Interviewer: This site, on a J domain-containing protein from Gammaproteobacteria, mixes greasy helical side chains with charged groups and exposed backbone. How can a nanobody cover the greasy parts while giving the polar ones partners?

The target sequence is: MNELKGDLVAAENEINLLNSQLNYKKSTENNNLCDLDILGYEIHPSSHELRKRYKNLASIYHPDKGGSKVMMQRLNDAYEKLRRKVA

The starting nanobody is: QVQLVESGGGLVQAGGSLRLSCAASGSISSINIMGWYRQAPGKQRELVATIFRRGAAEYADSVKGRFTISRDNAKNTVYLQMNSLKPEDTAVYYCRHINEAGGSLYDYWGQGTQVTVSS

A model of the two together, with the target as the first chain:
């Protein structure tokens, strides 16, 4: 029982490590550039600049002004990813 | 300021194709988000497609697989290739350009071009 439990823990750690390596490679590839592009940036902005841009674009895409639900959802997804990457 | 000139609309039979163009002129910044929206009589204006500076694109579900948005950054022009057109695609199509100047976003619209798809 303890030996099998230890094997499961080791397997879980290996899976977590591999997932972390995949996420790291993903974060250094096109995903960051795509999210920045959606917010209209070439390079990472400050947290303040990012939040201001998000609010401006959200106002432009808001459905009440004849905007787009698709664009609003895409904007929200990009903002959340970029916000999480700000240390 | 930015001026938008649309072209390429017209009358086409169902199953046919059209290509819309929208040229932007004036002060264009590094942020330029371009897109196409459409409005049928008695309906709200809706997104058709948007393209970002680096070429990523978003489409309305109703046009995926039939329409392709593209851009030429050197000419500041956005295109909409519309294939397999259906009568429900009949609408006025508007070019939209979101641009940044002095830290503010500016939202520009074209005058619209009519697309009519006959059965």
């Amino acid at each position: 029982m303890n030996e099998l439990k230890g094997d499961l823990v080791a397997a879980e750690n290996e899976i977590n490590l591999l997932n972390s390596q995949l996420n790291y490679k993903k974060s250094t590839e096109n995903n960051n550039l795509c999210d920045l592009d959606i917010l209209g940036y070439e390079i990472h902005p400050s947290s303040h600049e990012l939040r201001k841009r998000y609010k401006n674009l959200a106002s432009i895409y808001h459905p009440d002004k004849g905007g787009s639900k698709v664009m609003m959802q895409r904007l929200n997804d990009a903002y959340e990813k970029l916000r999480r990457k700000v240390a | 300021q930015v001026q938008l000139v649309e072209s390429g609309g017209g009358l086409v039979q169902a199953g046919g194709s059209l290509r819309l163009s929208c040229a932007a002129s004036g002060s264009i910044s590094s942020i330029n988000i371009m897109g196409w929206y459409r409005q049928a009589p008695g309906k709200q204006r809706e997104l058709v497609a948007t393209i970002f500076r680096r070429g990523a694109a978003e489409y309305a579900d109703s046009v995926k697989g039939r329409f392709t948005i593209s851009r030429d950054n050197a000419k500041n022009t956005v295109y909409l290739q519309m294939n397999s057109l259906k009568p429900e695609d009949t609408a006025v199509y508007y070019c939209r350009h979101i641009n940044e100047a002095g830290g503010s976003l500016y939202d520009y619209w074209g005058q619209g071009t009519q697309v009519t798809v006959s059965s």

Designer: It starts with CDR2 against the target's acidic Asp37 and Glu42 and hydrophobic Ile38 and Met71, while CDR3 covers Leu57, Ile60 and Tyr61. Numbering is sequential along each chain, with no antibody scheme. All structures and effects here come from computation, not experiment. Each step is compared with the reference, the best design so far.

Interviewer: Binder Asn32 has no steady contact, and Ala56 grazes target Cys34. Could you help me understand how N32S with A56S affects recognition?

Designer: Predicted recognition improves, and this becomes the reference. Ser32 stays uninvolved, but Ser56 rests against target Asp37 and makes side-chain and backbone hydrogen bonds to it. Binder Gly55 gains a backbone bond there too. The new hydroxyl plausibly secures the loop, though neither mutation is tested alone.

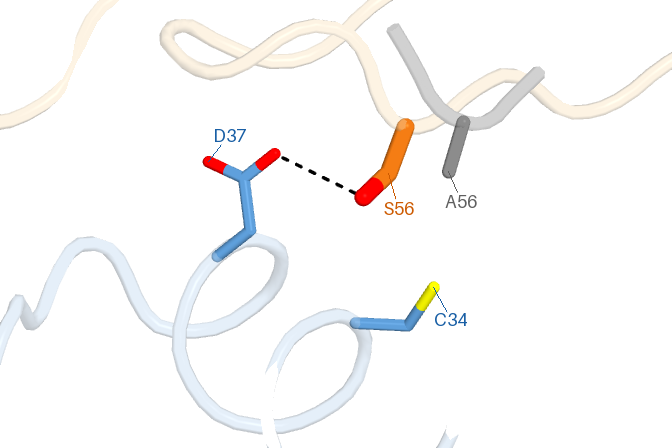
A56S beside target Cys34 and Asp37, with the old side chain gray, the new one orange and target residues blue. These views use one predicted model apiece and draw its polar contacts as dashes; the text follows the consensus of the predictions, so the two can differ.

Interviewer: Binder Ser30 brushes target Gly40 and Arg53, and the binder's own Arg53 now only grazes target Asp37. Should I expect S30G with R53G to boost binding?

Designer: No, expect about the same, so the reference stays. Gly30 has no steady contact, while Gly53 makes a backbone hydrogen bond to target Asp37. Neither original side chain seems essential.

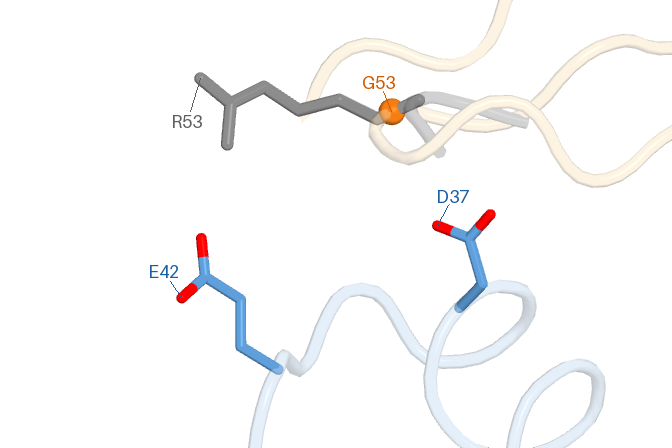
R53G near target Asp37 and Glu42.

Interviewer: Binder Gly103 lightly touches target Asn56. Does G103Q cost us anything?

Designer: No cost; predicted binding holds. Gln103 hydrogen-bonds to target Lys52, and binder Tyr37 meets target Ser68. An exposed hydrogen bond may do little more than replace one with water. The reference is unchanged.

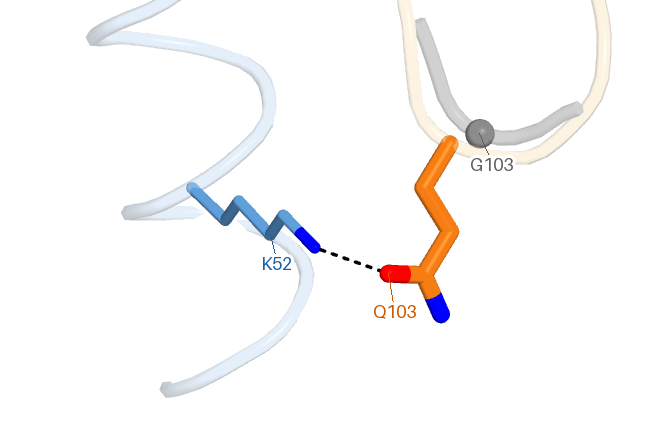
G103Q with target Lys52.

Interviewer: Back to binder Arg53 and its faint contact with target Asp37. With R53Y, does the binder become less sticky?

Designer: No, it is predicted to be about equally sticky, and the reference stands. Tyrosine also just grazes Asp37, suggesting that this side chain matters little. Binder Ile31 loses target Leu57, and binder Glu100 its salt bridge to target Arg53, without evident penalty.

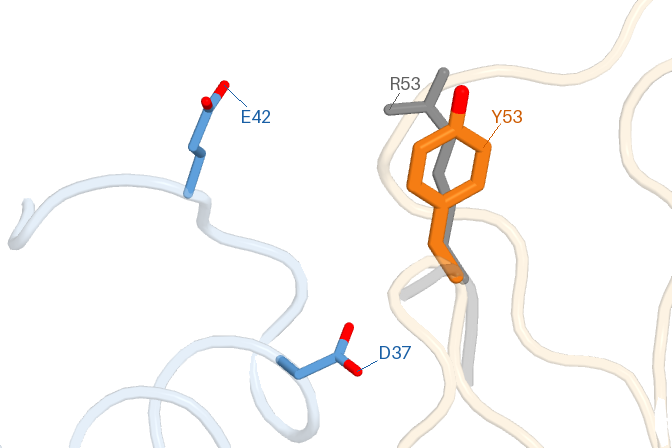
R53Y near target Asp37 and Glu42.

Interviewer: Binder Ile33 skims target Ile38, Leu57 and Tyr61, while binder Leu105 lies against Asn56, Leu57 and Ile60. Say whether I33M with L105M hurts or helps.

Designer: It hurts predicted binding, so neither is kept. Met33 skims only Tyr61. Met105 contacts target Arg53 and Leu57 and makes a backbone bond to Asn56, but leaves Ile60. Binder Ile31 and Gly55 also lose contacts. Flexible methionines may fit less snugly than branched residues, but I cannot separate their effects.

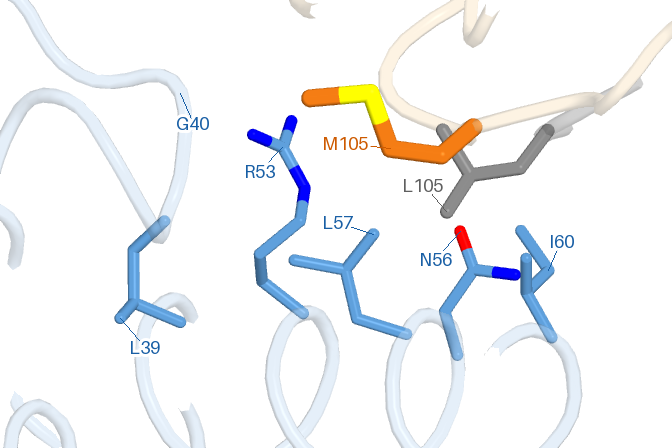
L105M among target Arg53, Asn56, Leu57 and Ile60.

Interviewer: Binder Phe52 sits against target Asp37, Ile38 and Met71, and binder Ile98 against Ile60 and Tyr61. After F52H with I98L, how well does it bind?

Designer: Far less well, by prediction, and both are dropped. His52 loses Met71, while Leu98 keeps isoleucine's partners. Binder Leu47, Arg54 and Gly55 lose contacts as well. A smaller, polar ring probably suits the methionine poorly, though leucine's different branching could also contribute.

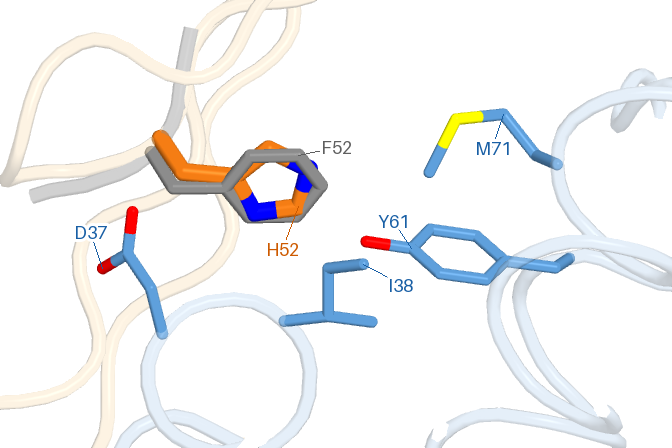
F52H among target Asp37, Ile38, Tyr61 and Met71.

Interviewer: Binder Ser30 only brushes target Gly40 and Arg53. I wonder what S30L does to recognition.

Designer: Modelled recognition suffers, so serine stays. Leu30 reaches target Glu42, and binder Leu105 gains target Arg53, but binder Gly55 and Ser56 lose their backbone bonds to Asp37. Since glycine is tolerated here, I suspect the added bulk disturbs CDR2.

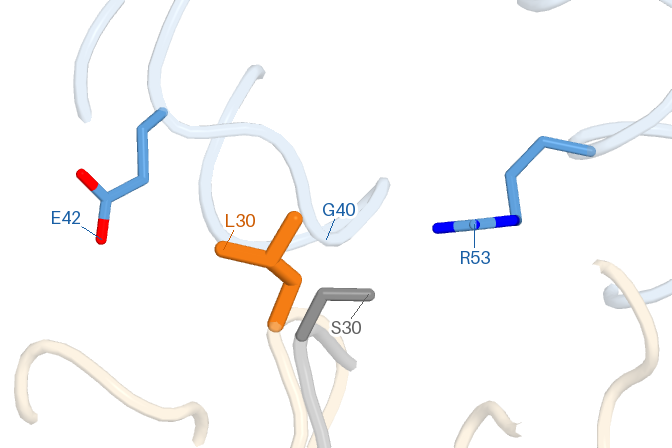
S30L near target Gly40, Glu42 and Arg53.

Interviewer: Binder Thr50 rests on target Met71, and binder Ile98 on Ile60 and Tyr61. Should I expect a boost from T50I with I98L?

Designer: No, expect a steep decline, and neither is carried forward. The variant cannot be placed reliably on the target, so contacts offer no explanation. Both pairs containing I98L fare very poorly, which casts suspicion on it without isolating it.

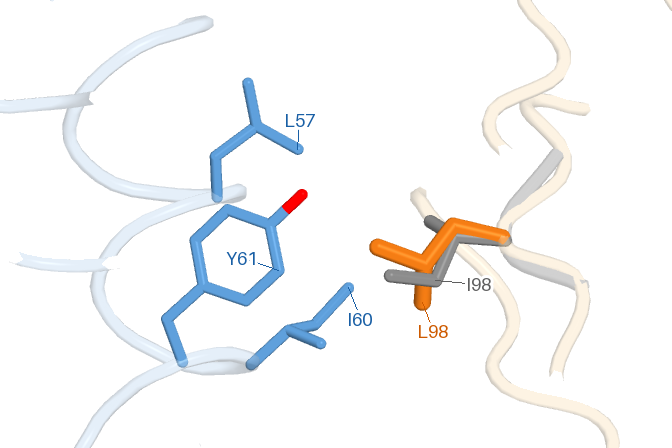
I98L, with the variant laid onto the reference pose, near target Leu57, Ile60 and Tyr61.

Interviewer: Binder Gly55 makes a backbone bond to target Asp37, and binder Arg96 bonds to the backbone of Ile60. Does G55R with R96I cost us anything?

Designer: Yes, predicted binding weakens, and the reference stays. Arg55 merely grazes Asp37, and Ile96 has no steady partner. Binder Arg45 gains a bond to target Lys65's backbone, but packing is reshuffled, with binder Thr50 leaving Met71. The loop may need glycine's flexibility, and isoleucine cannot replace arginine's hydrogen bond; either could matter.

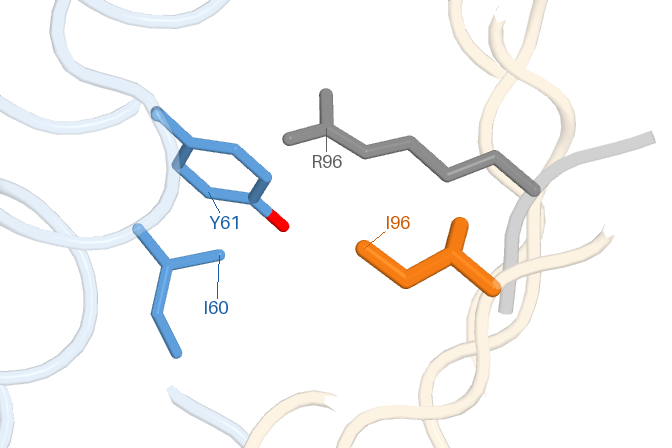
R96I near target Ile60 and Tyr61.

Interviewer: Binder Arg54 lies along target Asp37 and Glu42, with a backbone bond to the first and a salt bridge to the second. Is the R54N variant less sticky?

Designer: Yes, far less sticky in the prediction, so arginine stays. Asn54 still touches and hydrogen-bonds to Asp37, but loses Glu42. The pose shifts, and binder Gly55 and Ser56 lose their backbone bonds. Arginine's reach and positive charge appear to anchor the loop on this acidic patch.

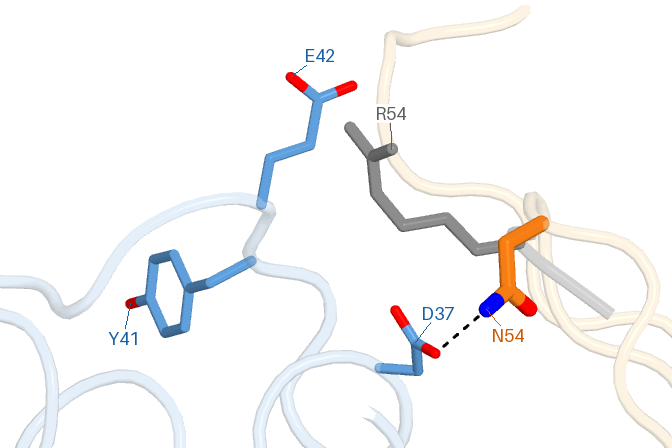
R54N with target Asp37, Tyr41 and Glu42.

Interviewer: Binder Glu100 forms a salt bridge with target Arg53. Does E100Y hurt or help?

Designer: It hurts computed binding badly and is dropped. Tyr100 lies against target Gly40, Arg53 and Leu57, while binder Ile31 loses the latter two. Binder Arg54 gains a salt bridge to Asp37 but loses its packing against Glu42. The ring probably intrudes on Ile31's place while sacrificing a useful charge pair.

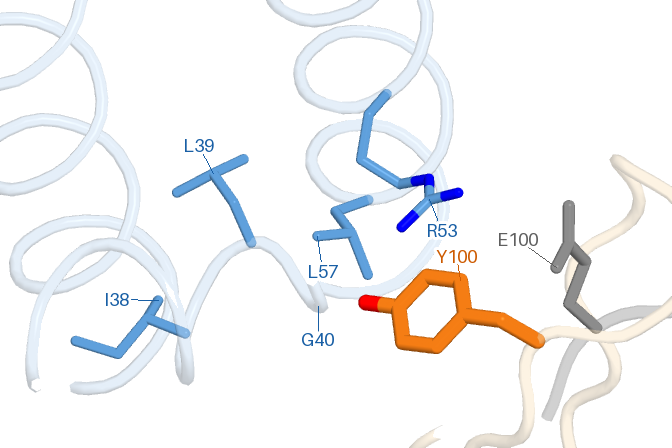
E100Y among target Gly40, Arg53 and Leu57.

Interviewer: Binder Phe52 covers target Asp37, Ile38 and Met71, and its neighbour Arg53 grazes Asp37. After F52L with R53L, how well does it bind?

Designer: Less well, the model predicts, so the reference holds. Leu52 misses Met71, Leu53 still grazes Asp37, and binder residues 54 to 56 lose their backbone bonds. Position 53 tolerates other changes, so losing the phenyl ring is the likelier cause. Histidine also fails to reach Met71.

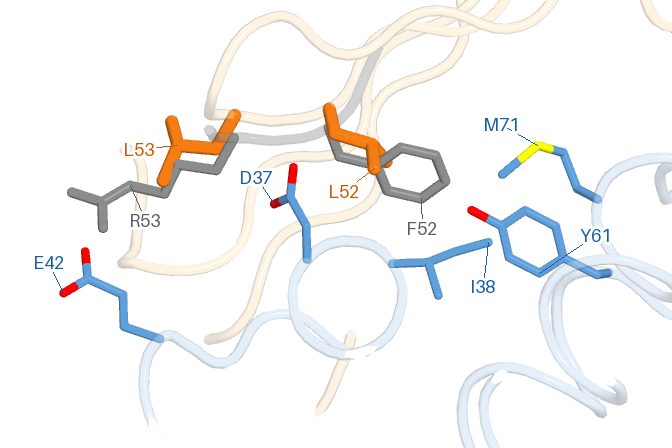
F52L and R53L near target Asp37, Ile38, Glu42 and Met71.

Interviewer: Binder Arg96 hydrogen-bonds to target Ile60's backbone. Help me understand the effect of R96G alone on recognition.

Designer: Predicted recognition suffers, and arginine is retained. Gly96 has no steady contact and the binder moves: its Ile31 leaves target Gly40, Arg53 and Leu57, while its Ser32 and Ile33 settle on Gly40. The long side chain's hydrogen bond seems to help set the orientation.

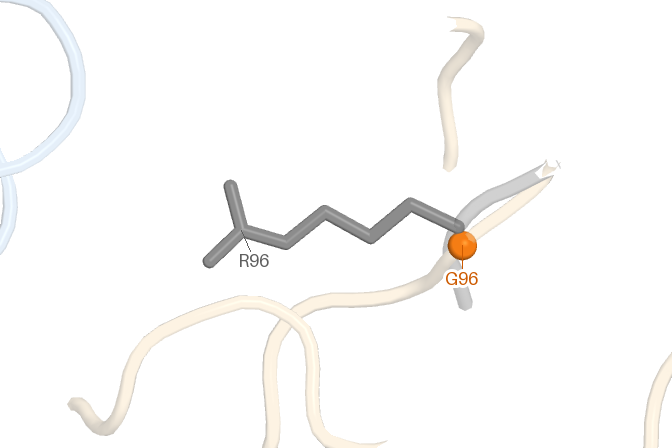
R96G, with the old binder laid onto the new pose and no target residue close enough to draw.

Interviewer: Binder Ile33 only skims target Ile38, Leu57 and Tyr61. Should I expect I33V to boost binding?

Designer: No, expect a decline, so isoleucine stays. Val33 skims only Tyr61, as methionine does. Isoleucine's shape may fill a small hydrophobic gap, making even light contacts worthwhile.

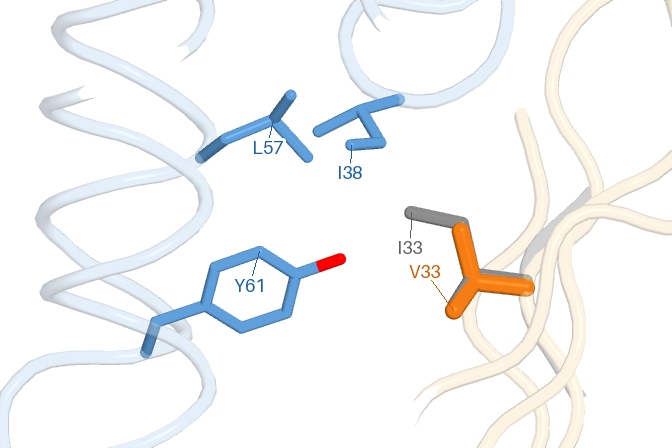
I33V near target Ile38, Leu57 and Tyr61.

Interviewer: Take that same Ile33, plus binder Gly103, which brushes target Asn56. Is there a cost to I33L with G103V?

Designer: Yes, a large predicted loss, and neither is kept. Leu33 presses on target Tyr61 and Val103 makes a backbone bond to Asn56, but the pose shifts, separating binder Ile31 from target Leu57 and binder Leu47 from target Val70. Altered branching at 33 or a stiffer loop at 103 could be responsible.

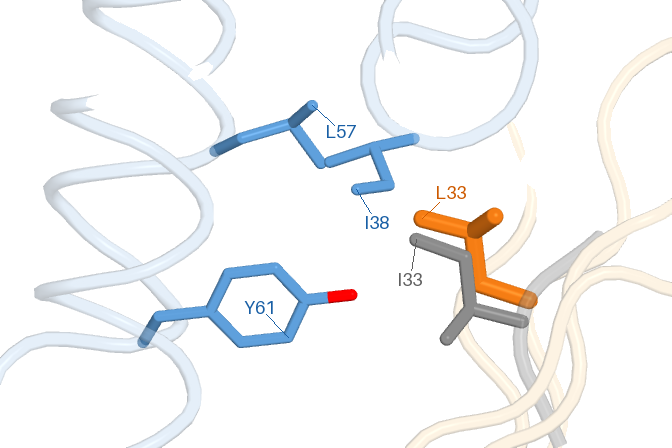
I33L near target Ile38, Leu57 and Tyr61.

Interviewer: Binder Glu58 lies against target Arg74 and forms a salt bridge with it. With E58I, does the binder become less sticky?

Designer: No, it is predicted to become stickier, and this is the new reference. Ile58 keeps contact with Arg74 and adds target Met71. Exposed salt bridges compete with water, so covering methionine and arginine's hydrocarbon stem is plausibly worth more here.

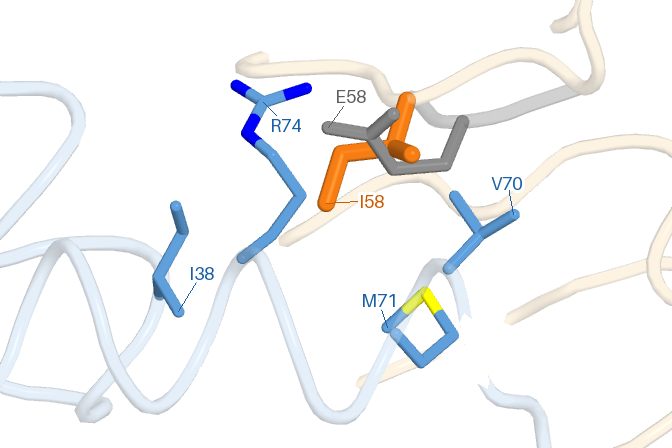
E58I among target Ile38, Val70, Met71 and Arg74.

Interviewer: Binder Ser56 now touches target Cys34 and Asp37, hydrogen-bonding to the latter, while binder Ala57 has no steady contact. Say whether S56T with A57T hurts or helps.

Designer: It helps predicted binding, and both are kept. Thr56 preserves serine's contacts and adds target Ile38, while Thr57 just brushes target Arg74. Threonine at 56 retains the hydroxyl and offers an extra methyl group, a plausible source of the gain, though the pair is not separated.

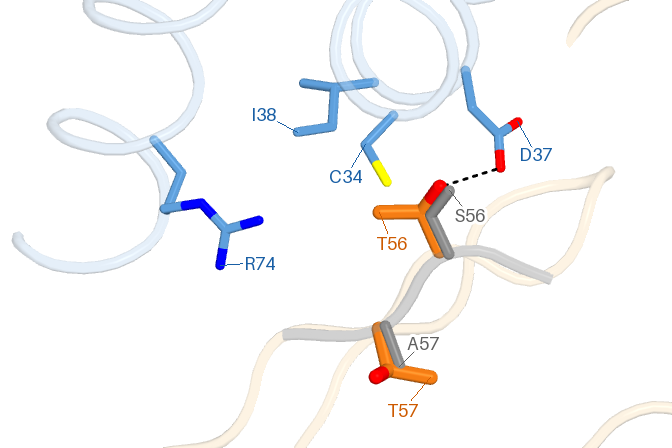
S56T and A57T with target Cys34, Asp37, Ile38 and Arg74.

Interviewer: Which design comes out best overall?

Designer: The one carrying N32S, A56T, A57T and E58I. Its predicted binding is far better than the starting design's, and its interface is modelled with confidence.

Its sequence is: QVQLVESGGGLVQAGGSLRLSCAASGSISSISIMGWYRQAPGKQRELVATIFRRGTTIYADSVKGRFTISRDNAKNTVYLQMNSLKPEDTAVYYCRHINEAGGSLYDYWGQGTQVTVSS

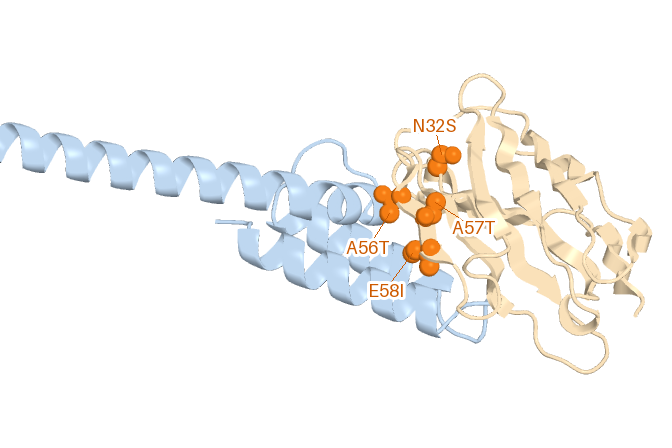
The whole final complex, with the target pale blue, the binder pale orange and side chains that differ from the start as orange spheres.

Interviewer: So what does this target want from a binder?

Designer: The predictions favor a CDR2 whose backbone, from 53 to 56, hydrogen-bonds to target Asp37, with Arg54 reaching target Glu42 and a small hydroxyl residue at 56. Around target Ile38, Val70 and Met71, the favored binder offers Leu47, Thr50, an aromatic Phe52 and a hydrophobic Ile58. Its branched Ile31, Ile33, Ile98 and Leu105 cover the target's Leu57, Ile60 and Tyr61 patch, with Arg96 bonding to the target backbone and Glu100 pairing with target Arg53.

Binder positions 53 and 103 accept some variation. The predictions disfavor bulk at 30, reshaping Ile33, probably shrinking Phe52, and giving up the charged side chains at 54, 96 and 100. They favor added packing that leaves the hydrogen bonds around target Asp37 and the contacts of binder Ile31 intact.